Residue substitutions in a minibinder against a Streptomyces RHS repeat protein

The target is an RHS repeat protein from Streptomyces sp. SID3343, possibly a single domain of it. The site is a surface formed mostly by β-strands, with adjoining loops and a short helical segment.

Target sequence: MGDELGADQVKTTTDPRGRTLAYTYDELGRKTSMRQDSPSGPLRAEWAYDALPGGLGLPRSSTRVDNGLRYVSETTGYDTVGHPTGVKVTIPSAPGEEKLAGEYTTNSSFTAGVGLLDKVTYSRSWTTDTRSSGS

Starting binder, 71 residues in three helices: MSPAKEFLARFMSQQAQMLQRAMEEMDPDDPDYEFWRRMLRYMREFIELIRNGLGGEEVVEDMLDYFNRNQ

All structures and outcomes here are computed, and none is measured. Each round makes substitutions in the reference, meaning the best binder so far, and is compared with it.

Round 1 combines Met18→Gln and Phe67→Leu, whose original side chains rest on target Leu117 and Tyr122, respectively. The variant comes out level in the prediction and is not kept. Gln18 only grazes target Pro84, Ser108 and Phe110, while Leu67 still meets Tyr122, suggesting that neither original side chain is essential.

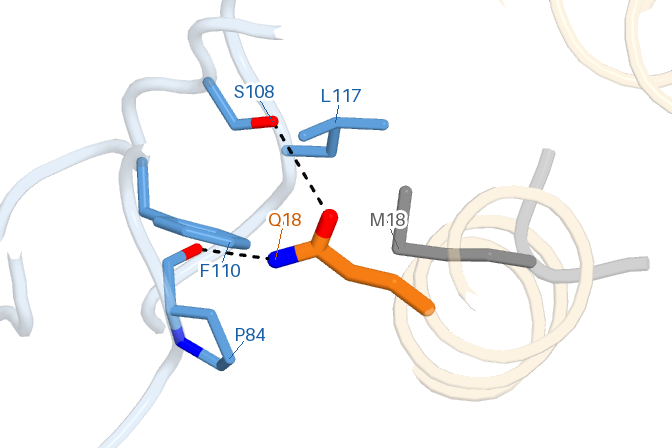
Met18→Gln with target Pro84, Ser108, Phe110 and Leu117, showing the old side chain in gray, the new in orange and target residues in blue. Each close-up shows one of several predicted models, with close polar atoms joined by dashes; the description keeps to bonds found in a majority of the models.

Round 2 makes Ala22→Leu and Glu25→Arg in the first helix, where the alanine touches target Leu117 and the glutamate brushes Leu116. The pair comes out ahead in the prediction and becomes the reference. Leu22 keeps the Leu117 contact, and Arg25 lies against Leu116. The larger leucine and the long arginine stem probably cover this hydrophobic loop better, though their shares cannot be separated.

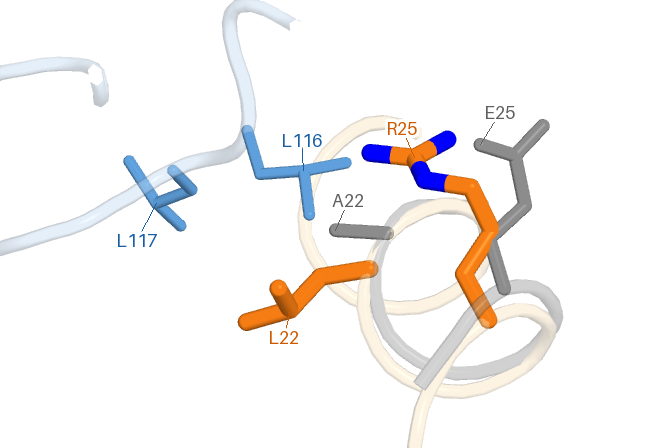
Ala22→Leu and Glu25→Arg with target Leu116 and Leu117.

In round 3, Pro3→Lys replaces a contact with target Asp66 and Tyr71, and Leu8→Thr one with target Ile91, Leu100 and Tyr104. The prediction puts this variant far behind, and it is dropped. The binder cannot be placed reliably, so new contacts are unknown. A small polar threonine plausibly fills the hydrophobic patch poorly, but the lysine may also contribute.

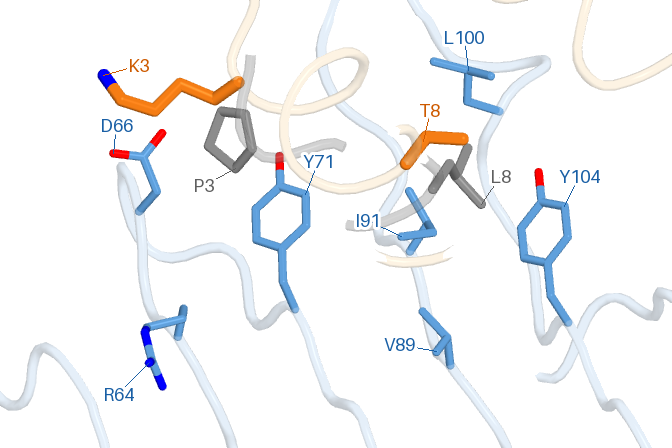
Pro3→Lys and Leu8→Thr with target residues including Asp66, Tyr71, Ile91, Leu100 and Tyr104.

Round 4 tests Glu61→Val, at a third-helix position with no consistent target contact. It comes out ahead in the prediction and is carried forward. Val61 meets target Lys99, while binder Phe11 trades target Val87 for Thr105 and other first-helix contacts rearrange. The valine may suit the lysine's hydrocarbon stem, or may help indirectly by changing how the helices sit.

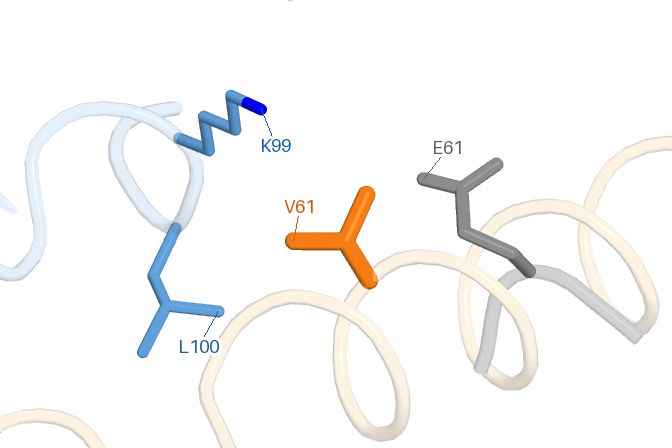
Glu61→Val with target Lys99 and Leu100, the old binder overlaid on the new pose.

Round 5 introduces Ser2→Pro, Lys5→Arg and Gln71→Tyr. The serine hydrogen-bonds to target Glu97, the lysine skims Glu97 and Leu100, and the glutamine touches Tyr122. With the prediction essentially even, the reference stands. Pro2 touches Glu97 without the hydrogen bond, though the backbone of binder Ala4 forms one. Arg5 stays marginal, and Tyr71 spreads over target Val120, Thr121 and Tyr122. More contact at the chain ends apparently brings no net gain.

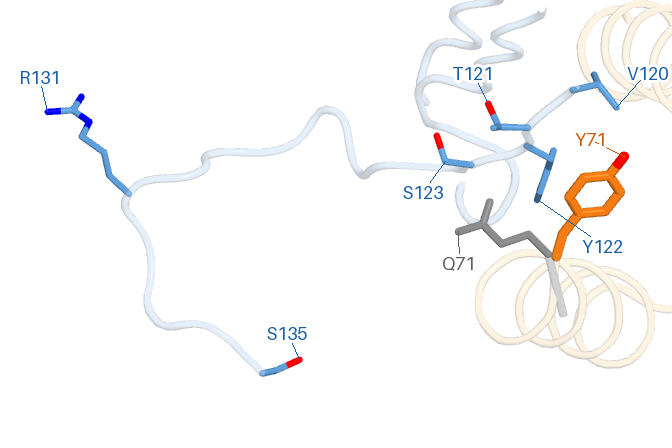
Gln71→Tyr with target residues including Val120, Thr121, Tyr122 and Ser123.

Round 6 brings together Asp32→Arg, Trp36→Tyr and Val60→Leu. Of the old residues, only the valine consistently touches the target, at Leu100. In the prediction the trio comes out ahead, and all three enter the reference. Arg32 hydrogen-bonds to the backbone of target Asp118, while Tyr36 lies against Val120 and bonds to its backbone. Leu60 reaches target Tyr104 as well as Leu100. Both the pairing of exposed backbone groups and the fuller hydrophobic contact could explain the gain.

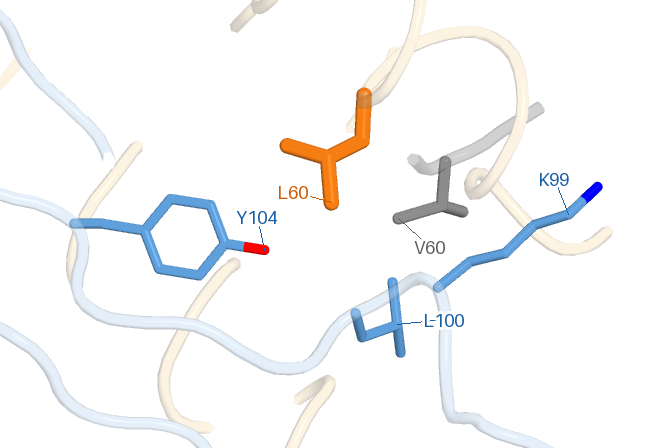
Val60→Leu with target Lys99, Leu100 and Tyr104, the old binder overlaid on the new pose.

Round 7 applies Lys5→Ala and Leu8→Ala. The lysine now rests on target Leu100, and the leucine on Ile91, Leu100 and Tyr104. The variant comes out far behind in the prediction and is discarded. Ala5 makes only glancing contacts, and Ala8 hardly reaches Ile91. Shortening both side chains probably leaves this hydrophobic patch unfilled, in keeping with round 3.

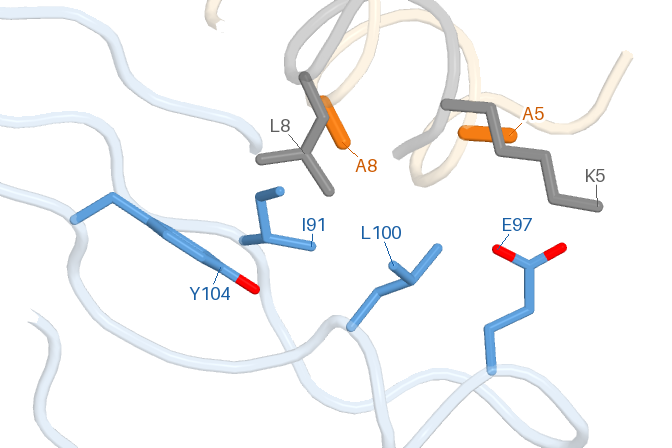
Leu8→Ala and Lys5→Ala with target Ile91, Glu97, Leu100 and Tyr104.

Round 8 consists of Pro3→Leu, Glu48→Arg and Leu54→Glu. The proline sits against target Arg64, Asp66 and Tyr71, while the other two lie off the interface. The prediction shows a near tie, and none is retained. Leu3 keeps the proline's partners, and Arg48 and Glu54 remain clear of the target, which may be why their changes in charge matter little.

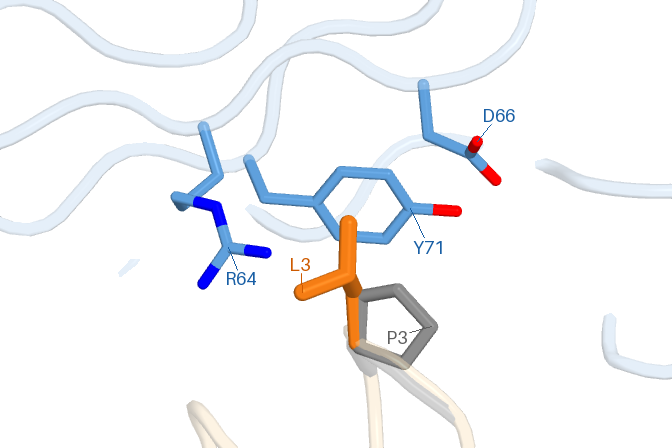
Pro3→Leu with target Arg64, Asp66 and Tyr71.

Round 9 makes Phe11→Glu, Leu22→Met and Leu60→Lys. The phenylalanine covers target Val87, Val89, Tyr104 and Thr106; Leu22 meets Leu117 and Asp118, and Leu60 meets Leu100 and Tyr104. This design falls far behind in the prediction and is set aside. The binder repositions, with Glu11 hydrogen-bonding to target Ser73 and touching Val89, Met22 against Phe110 and Leu117, and Lys60 scarcely reaching Leu100. Placing two charges against largely nonpolar surface is the likely cost.

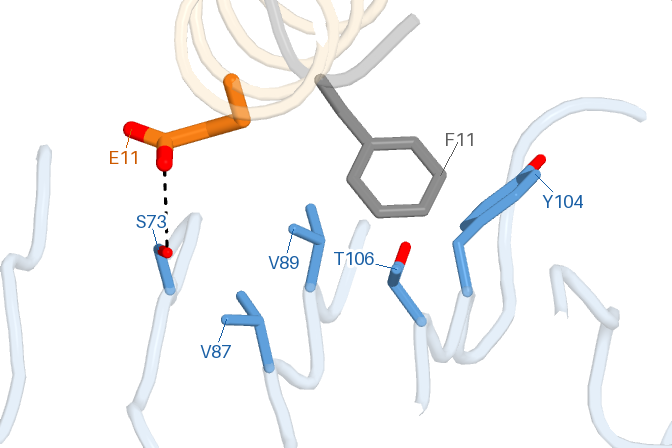
Phe11→Glu with target Ser73, Val87, Val89, Tyr104 and Thr106.

Round 10 tests Pro3→Leu alone, at the contact with target Arg64, Asp66 and Tyr71. It comes out level in the prediction, leaving the reference unchanged. Leucine holds the same partners, so the proline ring seems unnecessary. A hydrogen bond appears between binder Gln15 and target Thr106, without evident benefit.

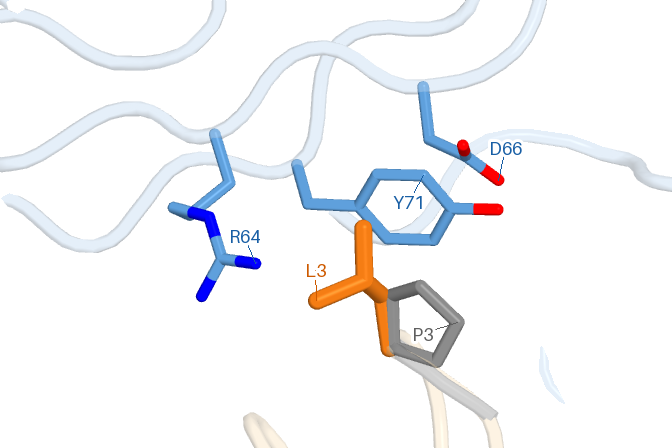
Pro3→Leu beside target Arg64, Asp66 and Tyr71.

Round 11 combines Glu6→Tyr, Arg32→Ile and Tyr36→Phe. The glutamate forms a salt bridge with target Arg64, and the other two bond to the backbone of target Asp118 and Val120. The variant comes out behind in the prediction and is not adopted. Tyr6 and Ile32 lose contact with the target, and Phe36, lacking the hydroxyl, only brushes Val120. Losing these polar links together probably explains the decline, though no single one can be blamed.

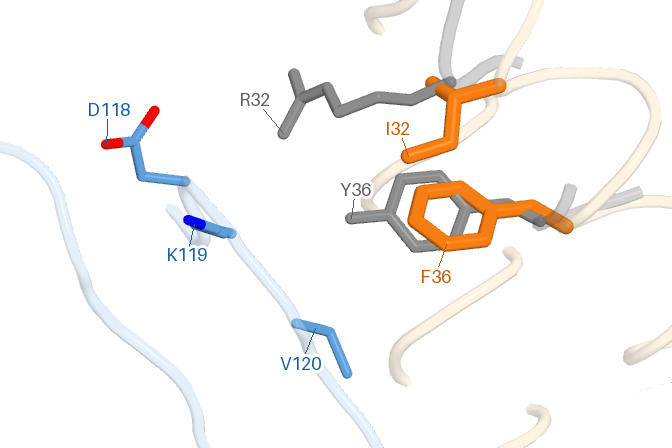
Tyr36→Phe and Arg32→Ile with target Asp118, Lys119 and Val120.

Round 12 introduces Arg25→Ile, Tyr36→Ile and Phe67→Ala. The arginine lies along target Leu116 and bonds to the Leu117 backbone, the tyrosine bonds to the Val120 backbone, and the phenylalanine touches Tyr122 and Ser123. The prediction is about level, so the reference stays. Ile25 retains Leu116, whereas Ile36 and Ala67 keep only faint contacts. Both backbone bonds appear dispensable, perhaps offset by a new bond from binder Gln15 to target Tyr122. This points more toward positions 6 and 32 in round 11.

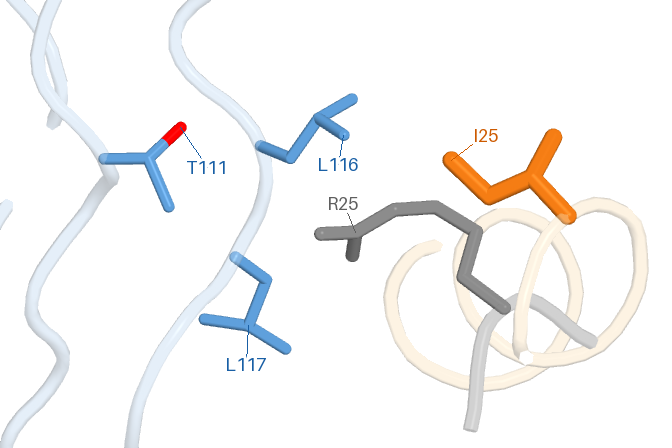
Arg25→Ile with target Thr111, Leu116 and Leu117.

In round 13, Phe11→Ile replaces the ring over target Val87, Val89, Tyr104 and Thr106, and Gln15→Arg replaces a Thr106 contact. The pair comes out far behind in the prediction and is dropped. The binder sits differently, with Ile11 just skimming target Ser73 and Arg15 making no lasting contact. Hydrophobicity alone may be insufficient without the broad ring, although the arginine could share responsibility.

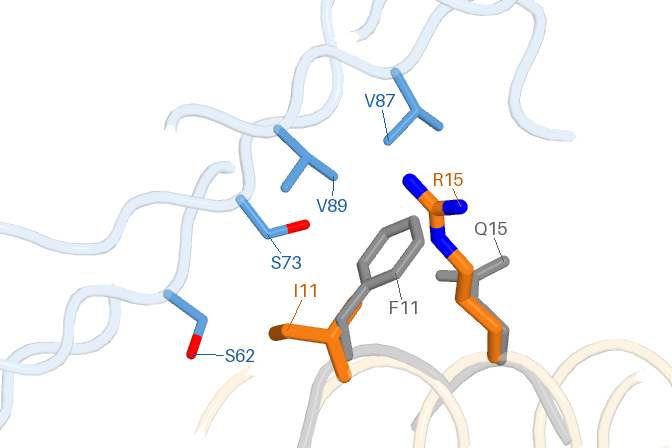
Phe11→Ile and Gln15→Arg with target Ser62, Ser73, Val87 and Val89, the old binder overlaid on the new pose.

Round 14 makes Ala4→His, Arg25→Ile and Leu60→Ile. The alanine touches target Tyr71, the arginine Leu116 and Leu117, and the leucine Leu100 and Tyr104. The prediction places the variant far behind, and it is not kept. His4 gains many contacts, including hydrogen bonds to target Tyr71, Glu97 and the Pro92 backbone, but binder Glu6 loses its salt bridge and Ile60 misses Tyr104. Ile25 still meets both leucines and was tolerated in round 12. The likelier causes are histidine crowding the first helix or the shorter reach of Ile60.

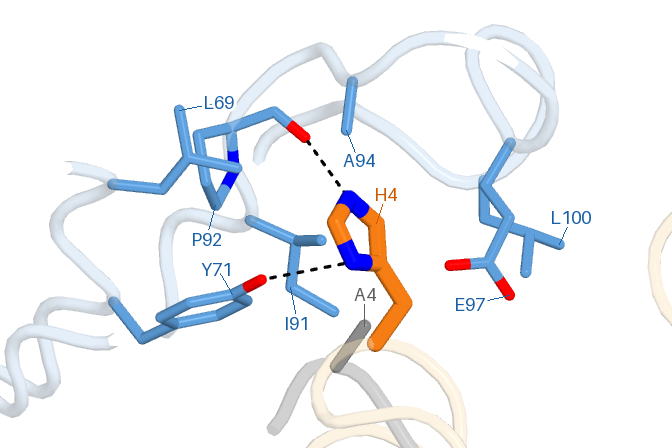
Ala4→His with target residues including Tyr71, Ile91, Pro92, Glu97 and Leu100.

Round 15 pairs Leu8→Asn, at the patch of target Ile91, Leu100 and Tyr104, with Arg25→Glu, beside target Leu116 and Leu117. It comes out far behind in the prediction and is discarded. Asn8 retains only Ile91, and Glu25 has little contact with Leu116. A polar amide probably suits the hydrophobic patch poorly, though reversing part of round 2 may add to the loss.

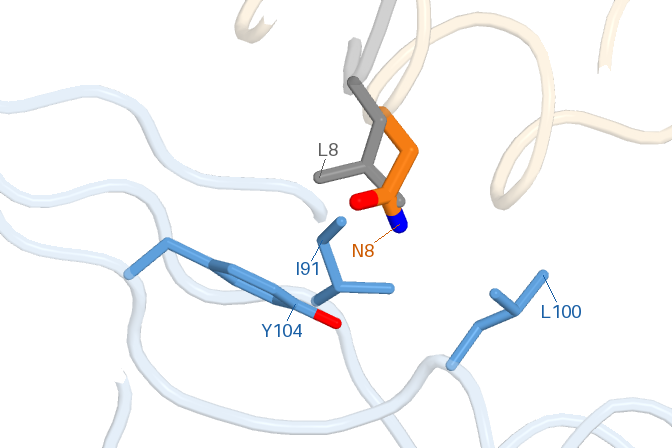
Leu8→Asn with target Ile91, Leu100 and Tyr104.

Round 16 applies Lys5→Ala, at the contact with target Leu100, and Phe11→Arg, over target Val87, Val89, Tyr104 and Thr106. Far behind in the prediction, this variant is also set aside. The binder moves, Ala5 makes only light contact, and Arg11 keeps just Val89. A flexible, charged chain seems a poor replacement for the ring, although the effect of Ala5 is not isolated.

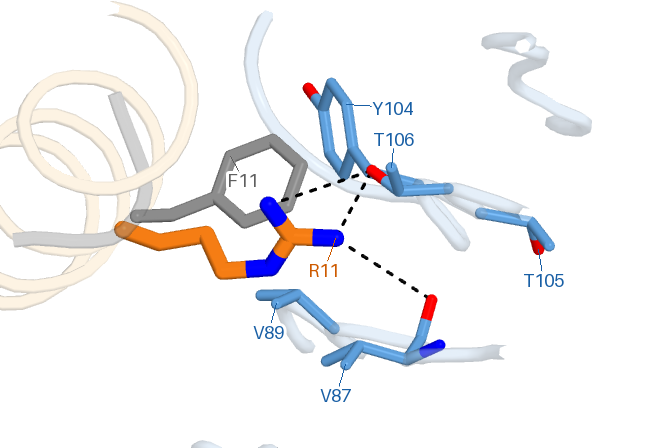
Phe11→Arg with target Val87, Val89, Tyr104, Thr105 and Thr106.

Round 17 tests Glu57→Lys, where the glutamate lies against target Leu100. The substitution comes out behind in the prediction and is not retained. Lys57 lies against target Lys99 instead. Repulsion between the two lysines, together with the lost leucine contact, is a reasonable explanation.

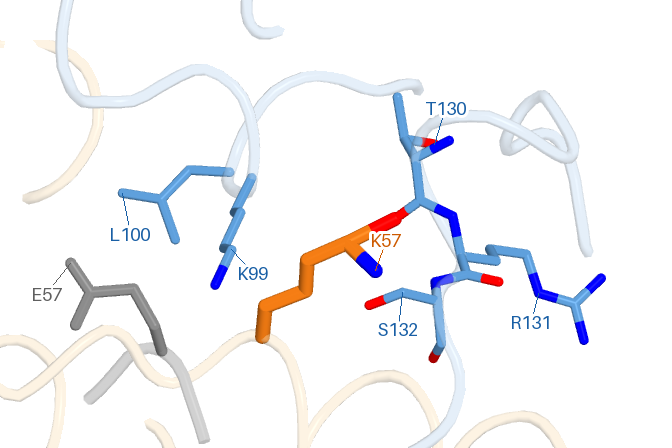
Glu57→Lys with target residues including Lys99 and Leu100.

Round 18 combines Pro3→Leu, against target Arg64, Asp66 and Tyr71, with Met18→Val, against target Leu117. The two designs come out level in the prediction, and the reference stands. Both new residues keep the old partners, suggesting that these positions accept different nonpolar shapes.

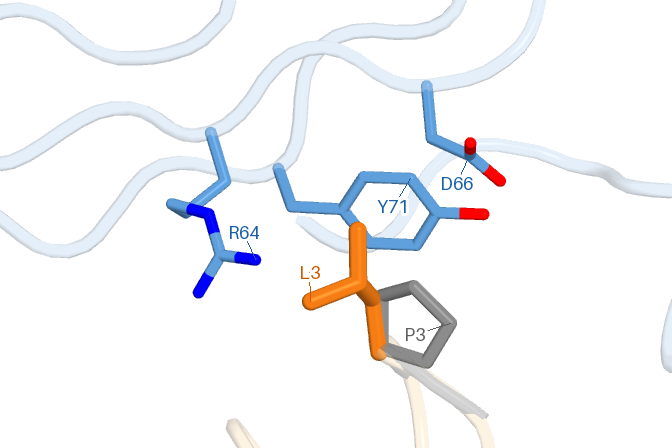
Pro3→Leu next to target Arg64, Asp66 and Tyr71.

The best design overall is the round 6 reference, carrying Ala22→Leu, Glu25→Arg, Asp32→Arg, Trp36→Tyr, Val60→Leu and Glu61→Val. It comes out far ahead of the starting binder in the prediction, with a confidently modelled interface.

Final sequence: MSPAKEFLARFMSQQAQMLQRLMERMDPDDPRYEFYRRMLRYMREFIELIRNGLGGEEVLVDMLDYFNRNQ

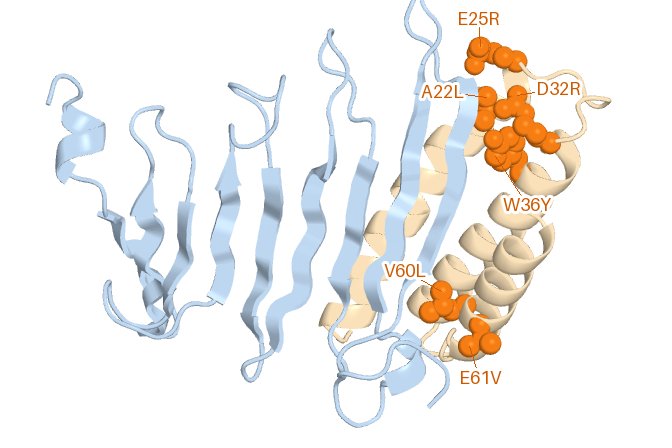
The final complex, with the target pale blue, the binder pale orange and side chains that differ from the start as orange spheres.

The predictions favor a binder that covers the target's hydrophobic strand surface with large nonpolar side chains. Binder Phe11 spans target Val87, Val89, Tyr104 and Thr106, and binder Leu8 fills the patch of target Ile91, Leu100 and Tyr104. Every variant replacing either falls far behind, though always with another substitution present. Binder Leu60 reaches the same patch, and Phe7, never varied, covers target Tyr71 and Val89.

Around this core, the favored design has Leu22 and Arg25 on the target's Leu116–Leu117 loop, Arg32 and Tyr36 bonding to the target backbone, and Glu6 paired with target Arg64. Near target Lys99, the predictions prefer valine to glutamate at binder position 61, although that contact does not persist in the final model, and glutamate to lysine at 57. Binder positions 3, 18 and 67 tolerate change, as do 25 and 36 in one combination. The predictions argue against small or polar residues at 8, loss of the ring at 11, removal of several polar links at once and, less certainly, bulk at 4 or a charge at 60.